Scientist: The target is an archaeal integrase core domain protein: MRQDNLLCLKKRFKPLTTDSNHGLPIYPNLLKNTKITGLNQVWASDITYIQLQHEHIYLAVILDLFSRKCIGWELGRNMGSHLVMNALDKALESRWSESTRGIIHHSDQGIQYVSHDYVDCLKQHEILISMSRKGNPYDNAFAESFIKTLKVEKVYLNEYETFEDAYKNIWRFIEKVYNKKRLHSALDYRSPEQFEVEIALNTVA

The starting antibody Fv, numbered sequentially along each chain, is: VH: QVQLQESGPGLVKPSETLSLTCSISGVSVSRNLNSWIRQSPGKGLEWIGYIFREDSTSYNPSLKSRLTISVDTSKNQFSLKITSVTAADTAVYYCASRRFLSGHDHVYWGQGTPVTVSS VL: EIVLTQSPATLSVSPGGRASLSCRASQSIEDFLSWYQQKPGQAPRLVIYGASDLATDISPRFSGSRSGTDFNLTISRMQSGDFAVYFCQQDYSSVYTFGQGTKLEIK

Folding the sequences together gives this model.
Amino acid sequence: MRQDNLLCLKKRFKPLTTDSNHGLPIYPNLLKNTKITGLNQVWASDITYIQLQHEHIYLAVILDLFSRKCIGWELGRNMGSHLVMNALDKALESRWSESTRGIIHHSDQGIQYVSHDYVDCLKQHEILISMSRKGNPYDNAFAESFIKTLKVEKVYLNEYETFEDAYKNIWRFIEKVYNKKRLHSALDYRSPEQFEVEIALNTVA
Amino acid sequence: QVQLQESGPGLVKPSETLSLTCSISGVSVSRNLNSWIRQSPGKGLEWIGYIFREDSTSYNPSLKSRLTISVDTSKNQFSLKITSVTAADTAVYYCASRRFLSGHDHVYWGQGTPVTVSS
Amino acid sequence: EIVLTQSPATLSVSPGGRASLSCRASQSIEDFLSWYQQKPGQAPRLVIYGASDLATDISPRFSGSRSGTDFNLTISRMQSGDFAVYFCQQDYSSVYTFGQGTKLEIK
Repeated sequence: MRQDNLLCLKKRFKPLTTDSNHGLPIYPNLLKNTKITGLNQVWASDITYIQLQHEHIYLAVILDLFSRKCIGWELGRNMGSHLVMNALDKALESRWSESTRGIIHHSDQGIQYVSHDYVDCLKQHEILISMSRKGNPYDNAFAESFIKTLKVEKVYLNEYETFEDAYKNIWRFIEKVYNKKRLHSALDYRSPEQFEVEIALNTVA
Repeated sequence: QVQLQESGPGLVKPSETLSLTCSISGVSVSRNLNSWIRQSPGKGLEWIGYIFREDSTSYNPSLKSRLTISVDTSKNQFSLKITSVTAADTAVYYCASRRFLSGHDHVYWGQGTPVTVSS
Repeated sequence: EIVLTQSPATLSVSPGGRASLSCRASQSIEDFLSWYQQKPGQAPRLVIYGASDLATDISPRFSGSRSGTDFNLTISRMQSGDFAVYFCQQDYSSVYTFGQGTKLEIK
């Protein structure tokens, strides 16, 4: 297997995935007064790293907090704004047939989530911006729980050599295993996809 | 709407270089896994190779020494070159672009372009 | 190299009947197997991906299954548009391969 020509040597320590000391405007936490009663009410976002054989790569995720479904994600070699923008684009494509007005997008205060491009995109879709308090991981616990599940069930059990290898395996885990088959007690032992399908059928019926 | 279209000469002389281009509309070439596949007359499909996100390539080992796949992001195209062609390279050539979508795997195909290697 | 062996080479089925096509991998490829349909003069069309997942706009008369390294494509209630050549393909390795194909023809 060919190594990617973008491999770089990095020190063996955990990279920081959140930079909250950027000086850009931040947004209040809107979740304290929000009861989640349906799809597309609150989306939670987070970024993590994934260790390859010779480099770290980065995963951005967006979850619908009602169904626990991962509705957007992106894998990249850089933690630039494009990483989170691409994940957001995928979430918007996933929900293309529904209004985005009034959705609360919740994240930490990382520089990616306050970038002009990201904020402008959210505002164009009438999505409300919510952020965890600085240094308070409890406020974004659902996205962190998803990332922990992915790392324990897929990433730690496998050793990926290349970006393509990691990409196809993480895609398979998120789309075919987690969304389709992973049962959640909070969803009455249904998978995120089962739960969303049953909501749609019960609404029509 | 995503569309792929192969282009290039339909007739190539033996020992020369086969050169094809796939033009993509509706999606960025730089975001997808972009492949070349060929089919000799009356035969099955043969995978030639791919380029993923412009920086990762994989080639069919039987063709690797003669094979180059590359991307031109400014034109939203990717291309195939096979050097030192013989009659065995006569086939219909397809380009395909694989987009990893939420909930499903989707592959867009070109219509195919016939290439004949003949003197 | 991962070799995919399809059987039978040709399968004759009456309209309304049921077809079962086999693809065997030379090693474990997990669920990284797709099925493609190809009609004369056309590009292949994805039917099944991930061993058993139905592709977009494909009739649920098509189903895929896996037992170890053995994969099957089943088509129930055969219609005229289902008679074609079917190929399996693996993407487990970075070097992708196709099976040699099964021609499904009218009996």

Colleague: All structures and effects here come from computation, not experiment.

Scientist: Light-chain Ser94 grazes target Glu164 and Lys168. How does the Ser94Trp mutant bind compared with the parent sequence?

Colleague: Far more weakly, by prediction. No reliable pose emerges, perhaps because tryptophan is too bulky here.

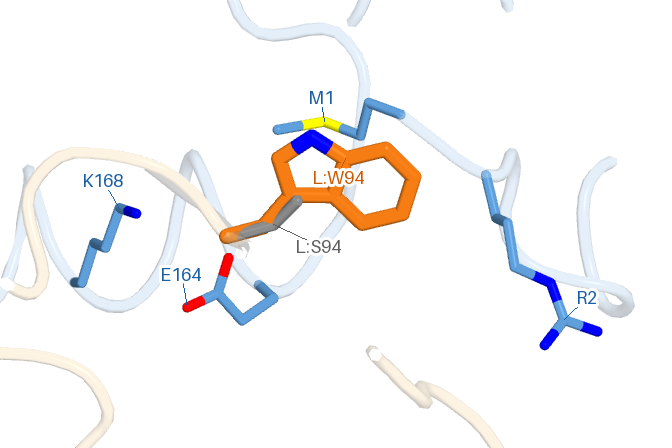
Light-chain Ser94Trp overlaid on the parent pose near target Glu164 and Lys168, with old side chain gray, new orange and target blue. Only one of the repeated predictions is pictured each time, with dashes for its possible hydrogen bonds; the discussion ignores those that don't recur across predictions.

Scientist: Heavy-chain Leu101 hydrogen-bonds through its backbone to target Trp171, which heavy-chain His104 brushes. Do Leu101Gly and His104Glu make the antibody stickier?

Colleague: Yes, it is predicted to be stickier, and becomes the parent sequence. Both contacts persist, while a backbone hydrogen bond to target Lys176 passes from light-chain Gly50 to heavy-chain Gly103. The CDR-H3 loop may settle better, but neither substitution can be credited alone.

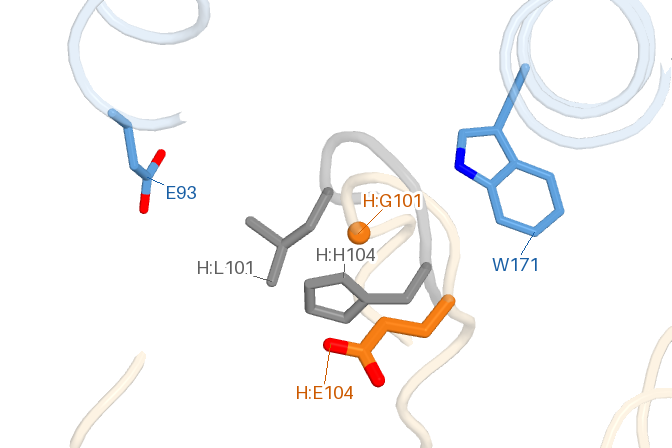
Heavy-chain Leu101Gly and His104Glu with target Glu93 and Trp171.

Scientist: Heavy-chain Tyr50 packs against and hydrogen-bonds to target Glu164; heavy-chain Ser56 skims target Arg77 and residues 162–164. Do Tyr50Trp and Ser56Glu leave binding unchanged?

Colleague: No, predicted binding rises, and both carry forward. Trp50 keeps only the packing, but Glu56 forms a salt bridge with target Arg77, packs against Phe163 and hydrogen-bonds to the Phe163 and Glu164 backbone. Those gains plausibly outweigh the hydrogen bonds lost at heavy-chain 50 and light-chain Ser93.

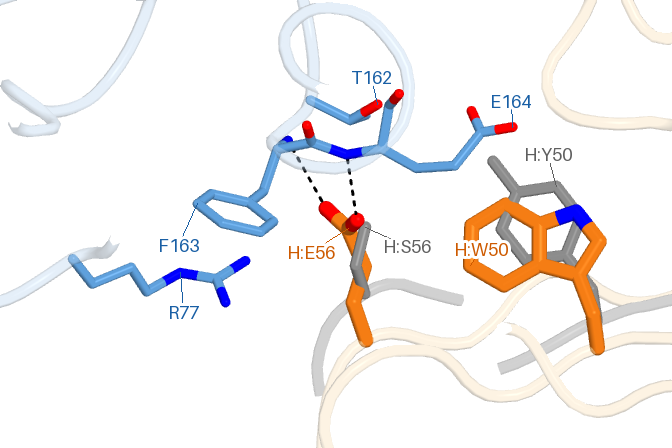
Heavy-chain Tyr50Trp and Ser56Glu with target Arg77, Phe163 and Glu164.

Scientist: Heavy-chain Glu56 makes those contacts, and heavy-chain Phe100 rests against target Tyr167, Lys168 and Trp171. How would you classify the effect of Glu56Asp with Phe100Tyr?

Colleague: As a predicted decrease. Tyr100 keeps the packing and adds a hydrogen bond to target Glu164. Asp56 holds the target backbone but loses Arg77, suggesting it is too short to reach both.

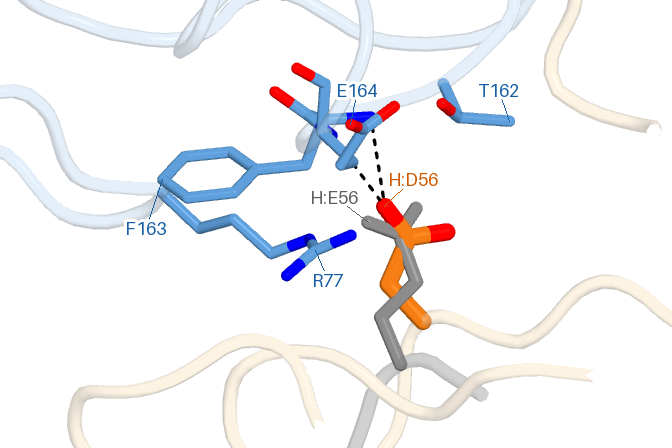
Heavy-chain Glu56Asp with target Arg77, Phe163 and Glu164.

Scientist: Heavy-chain Arg53 pairs with target Glu74, hydrogen-bonds to Tyr167 and the Leu75 backbone, and packs against Phe163. Light-chain Ser93 grazes target Lys168. How would Arg53Glu with Ser93Val change engagement?

Colleague: They weaken it in the model. Val93 still only grazes, while Glu53 keeps just the packing. Reversing the charge beside the target's acidic Glu74 is the likely cost.

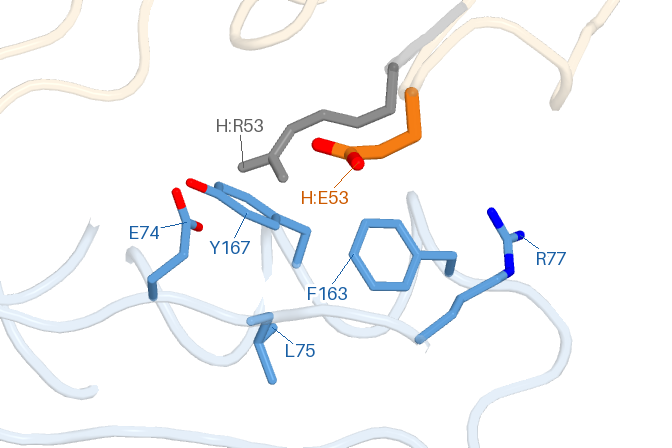
Heavy-chain Arg53Glu with target Glu74, Leu75, Phe163 and Tyr167.

Scientist: The light-chain Tyr92 backbone bonds to target Lys168, and light-chain Ser94 lightly touches target Glu164 and Lys168. How does the Tyr92Gly, Ser94Asn mutant compare?

Colleague: It is expected to bind much like the parent sequence, which stays. The hydrogen bond goes and Asn94 remains peripheral, but light-chain Phe32 gains packing against target Asn169, possibly compensating.

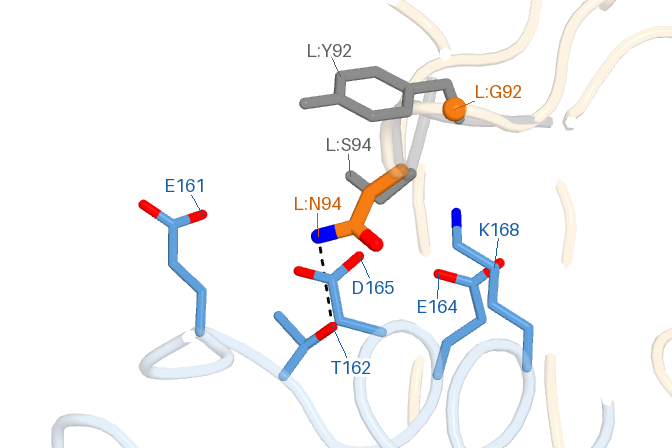
Light-chain Tyr92Gly and Ser94Asn with target Thr162, Glu164 and Lys168.

Scientist: Heavy-chain Asp55 forms a salt bridge with target Arg77. Does Asp55Glu make the antibody stickier?

Colleague: No, about equally sticky by prediction. Glu55 finds no stable contact, but heavy-chain Glu56 also pairs with that arginine, which may cushion the loss.

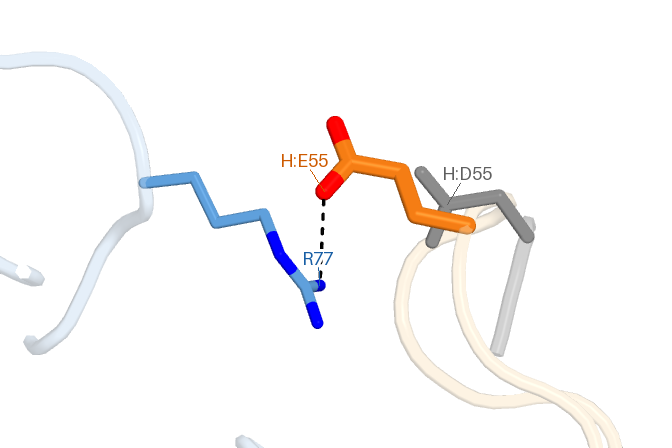
Heavy-chain Asp55Glu with target Arg77.

Scientist: Heavy-chain Arg31 hydrogen-bonds to target Asn86, and heavy-chain Phe100 lies against target Tyr167, Lys168 and Trp171. Do Arg31Asn and Phe100Met leave binding unchanged?

Colleague: No, computed binding falls sharply. Asn31 has no lasting contact, and Met100 gains a backbone bond to target Tyr167 but loses Trp171. Heavy-chain Gly103 also releases target Lys176. Losing the aromatic ring may matter, though the substitutions aren't separated.

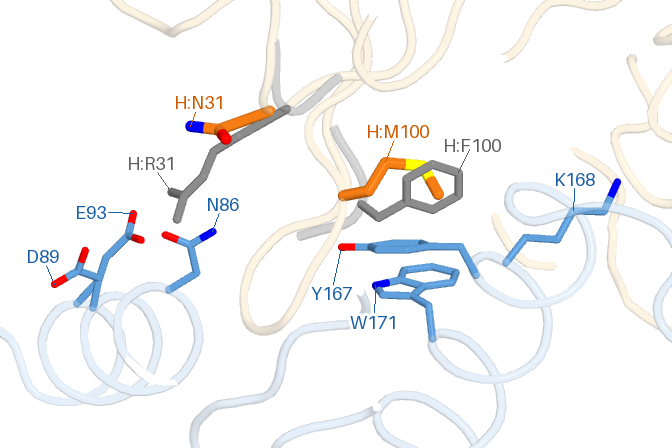
Heavy-chain Arg31Asn and Phe100Met with target Asn86, Tyr167, Lys168 and Trp171.

Scientist: Heavy-chain Leu33 packs against target Glu164, and the heavy-chain Gly101 backbone bonds to target Trp171. Which way do Leu33Lys and Gly101Ile move binding?

Colleague: Predicted binding decreases. Lys33 adds a salt bridge to target Glu164, and Ile101 keeps the backbone bond. Other contacts shuffle, with heavy-chain Arg53 losing target Tyr167 and heavy-chain Phe100 losing target Lys168, so the new pairing may not repay the disturbance.

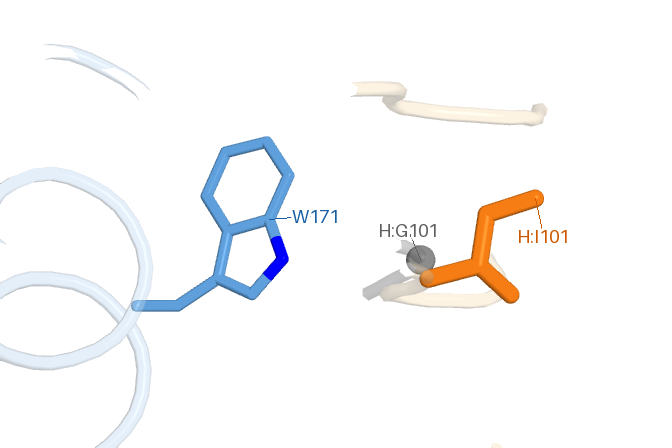
Heavy-chain Gly101Ile with target Trp171.

Scientist: Heavy-chain Arg31 bonds to target Asn86, and light-chain Asp53 pairs with target Lys176 and Lys180. What do Arg31Lys and Asp53Asn do to engagement?

Colleague: They are modelled to weaken it. Both new residues merely brush their partners. Neutral asparagine cannot form salt bridges, a likely cost, though the lost hydrogen bond could contribute.

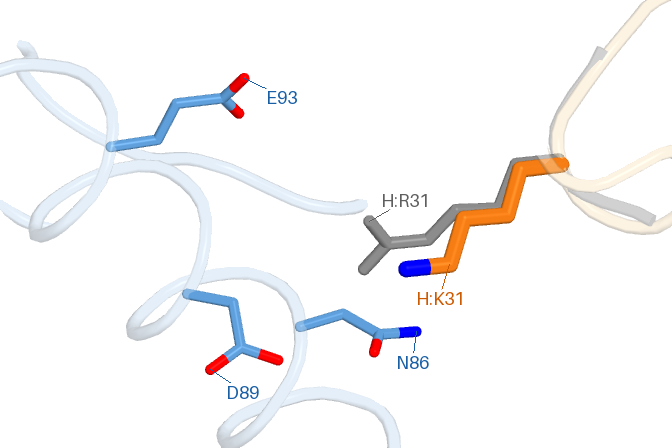
Heavy-chain Arg31Lys with target Asn86, Asp89 and Glu93.

Scientist: The heavy-chain Gly103 backbone bonds to target Glu175 and Lys176, and light-chain Tyr96 hydrogen-bonds to target Glu164. How does the Gly103Tyr, Tyr96Phe mutant bind?

Colleague: Far more weakly than the parent sequence, the prediction says. Phe96 lacks the bonding hydroxyl, and Tyr103 contacts target Lys69 instead of its former partners. A large ring replacing glycine may displace the antibody.

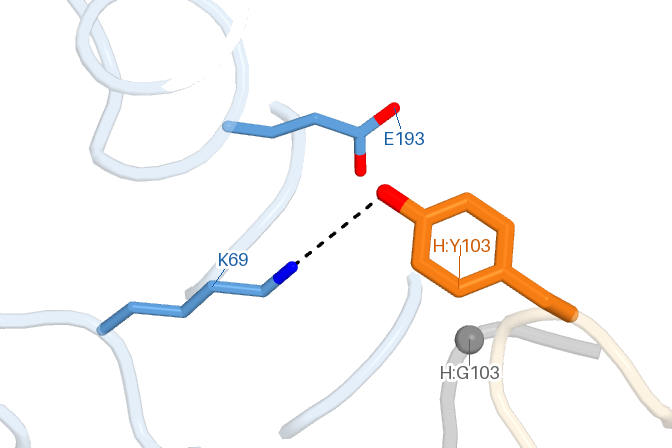
Heavy-chain Gly103Tyr with target Lys69 and Glu193, the old binder overlaid on the new pose.

Scientist: Heavy-chain Ser102 just reaches target Glu175. Is Ser102Asp stickier?

Colleague: No, its expected stickiness is about the same. Asp102 sits near the like charge of target Glu175, apparently with little penalty.

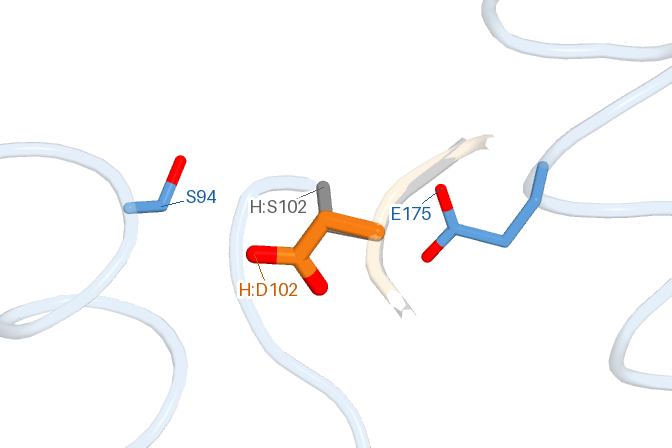
Heavy-chain Ser102Asp with target Ser94 and Glu175.

Scientist: Heavy-chain Asp105 packs against target Trp171. Does Asp105Leu leave binding unchanged?

Colleague: No, predicted binding goes up, giving a new parent sequence. Leu105 packs against the same ring. A hydrophobic side chain probably suits that surface better than a carboxylate, which is costly to shield from water.

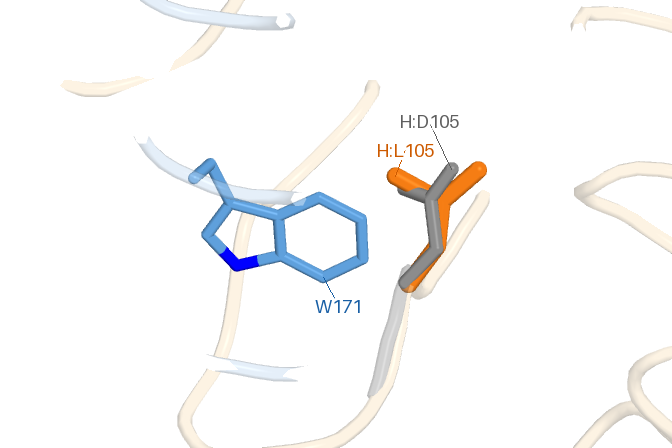
Heavy-chain Asp105Leu with target Trp171.

Scientist: Light-chain Phe32 packs against target Lys168 and Arg172, and light-chain Gly50 grazes that arginine. How would you classify Phe32Trp with Gly50Ile?

Colleague: Predicted binding is essentially unchanged. Trp32 adds packing against target Asn169, and Ile50 against target Trp171 and Arg172. The contacts don't explain why this brings no gain.

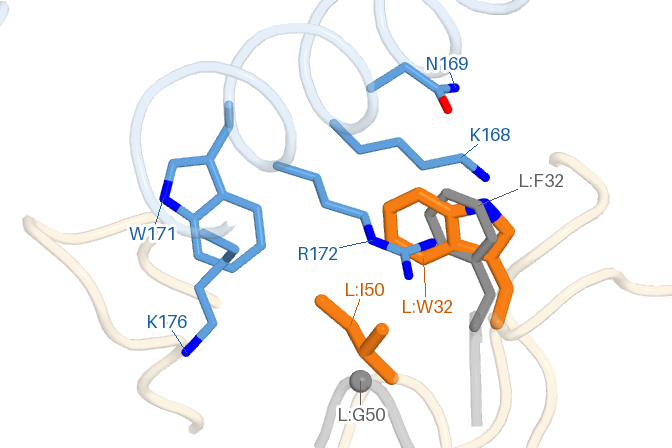
Light-chain Phe32Trp and Gly50Ile with target Lys168, Asn169, Trp171 and Arg172.

Scientist: Heavy-chain Phe100 meets target Tyr167, Lys168 and Trp171, while heavy-chain Ser102 skims target Glu175. How do Phe100Tyr and Ser102Thr affect engagement?

Colleague: They leave modelled engagement about the same. Tyr100 preserves the aromatic packing, and Thr102 touches only lightly. That points to Glu56Asp as the likelier cause of the earlier decline alongside Phe100Tyr.

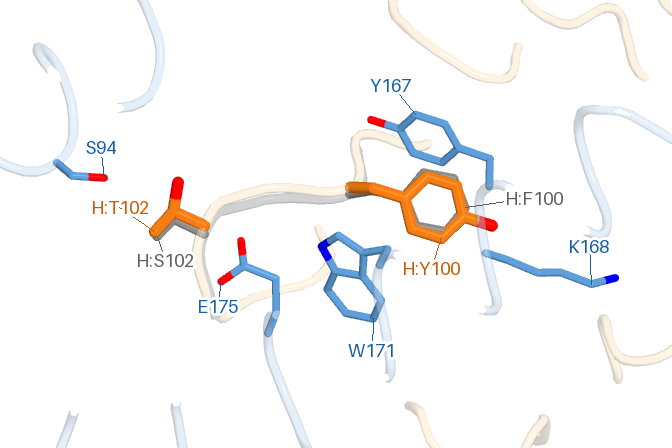
Heavy-chain Phe100Tyr and Ser102Thr with target Tyr167, Lys168, Trp171 and Glu175.

Scientist: Again starting from heavy-chain Ser102, at the fringe of target Glu175, how does the Ser102Arg mutant compare?

Colleague: It is predicted to bind like the parent sequence, although Arg102 pairs with target Glu93 and packs against target Ser94. The position is probably exposed enough for water to blunt either charge.

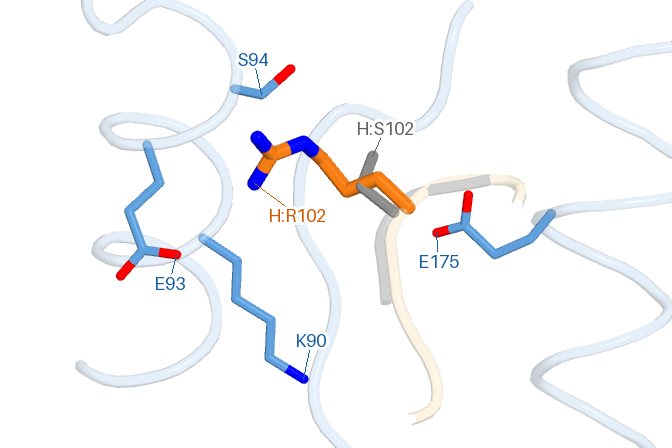
Heavy-chain Ser102Arg with target Glu93, Ser94 and Glu175.

Scientist: Heavy-chain Asp55 pairs with target Arg77, and heavy-chain Phe100 packs against target Tyr167, Lys168 and Trp171. Are Asp55Glu and Phe100Tyr stickier together?

Colleague: No, computed stickiness stays level. This time Glu55 keeps the salt bridge, and Tyr100 keeps the packing, as might be expected from such similar side chains.

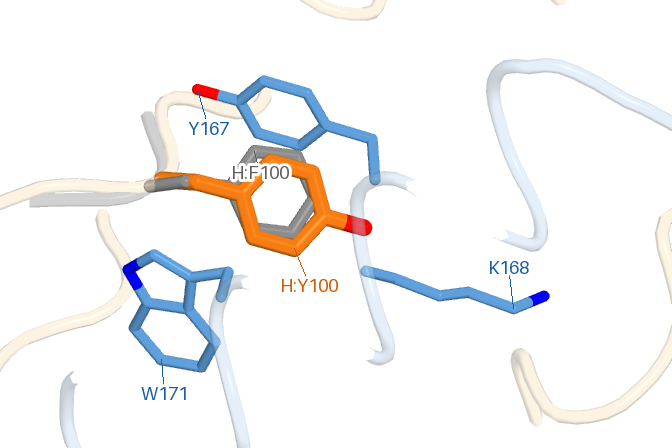
Heavy-chain Phe100Tyr with target Tyr167, Lys168 and Trp171.

Scientist: Which design is best overall?

Colleague: The one with heavy-chain Tyr50Trp, Ser56Glu, Leu101Gly, His104Glu and Asp105Leu, confidently modelled and predicted to bind far better than the start: VH: QVQLQESGPGLVKPSETLSLTCSISGVSVSRNLNSWIRQSPGKGLEWIGWIFREDETSYNPSLKSRLTISVDTSKNQFSLKITSVTAADTAVYYCASRRFGSGELHVYWGQGTPVTVSS VL: EIVLTQSPATLSVSPGGRASLSCRASQSIEDFLSWYQQKPGQAPRLVIYGASDLATDISPRFSGSRSGTDFNLTISRMQSGDFAVYFCQQDYSSVYTFGQGTKLEIK

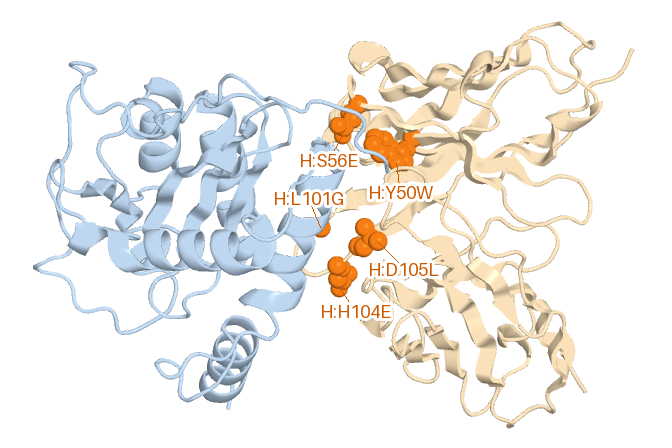
The final complex, target pale blue and binder pale orange, with substituted side chains as orange spheres.

Scientist: What does this target want from a binder?

Colleague: The predictions favor hydrophobic cover along the target helix bearing Phe163, Tyr167 and Trp171, supplied by heavy-chain Phe52, an aromatic at 100 and leucine at 105. Around it they favor matched charges: heavy-chain Arg53 for target Glu74, the long heavy-chain Glu56 for target Arg77, and light-chain Asp31 and Asp53 for target Arg172 and Lys176. Heavy-chain Trp50 and light-chain Tyr96 meet target Glu164, while heavy-chain glycines 101 and 103 supply backbone hydrogen bonds.

They disfavor tryptophan at light-chain 94 and, on evidence from paired substitutions, bulk at heavy-chain 103, a shorter acid at heavy-chain 56, or losing the charge at either chain's position 53. Heavy-chain 102 tolerates variety, and extra contacts alone do not guarantee a predicted gain.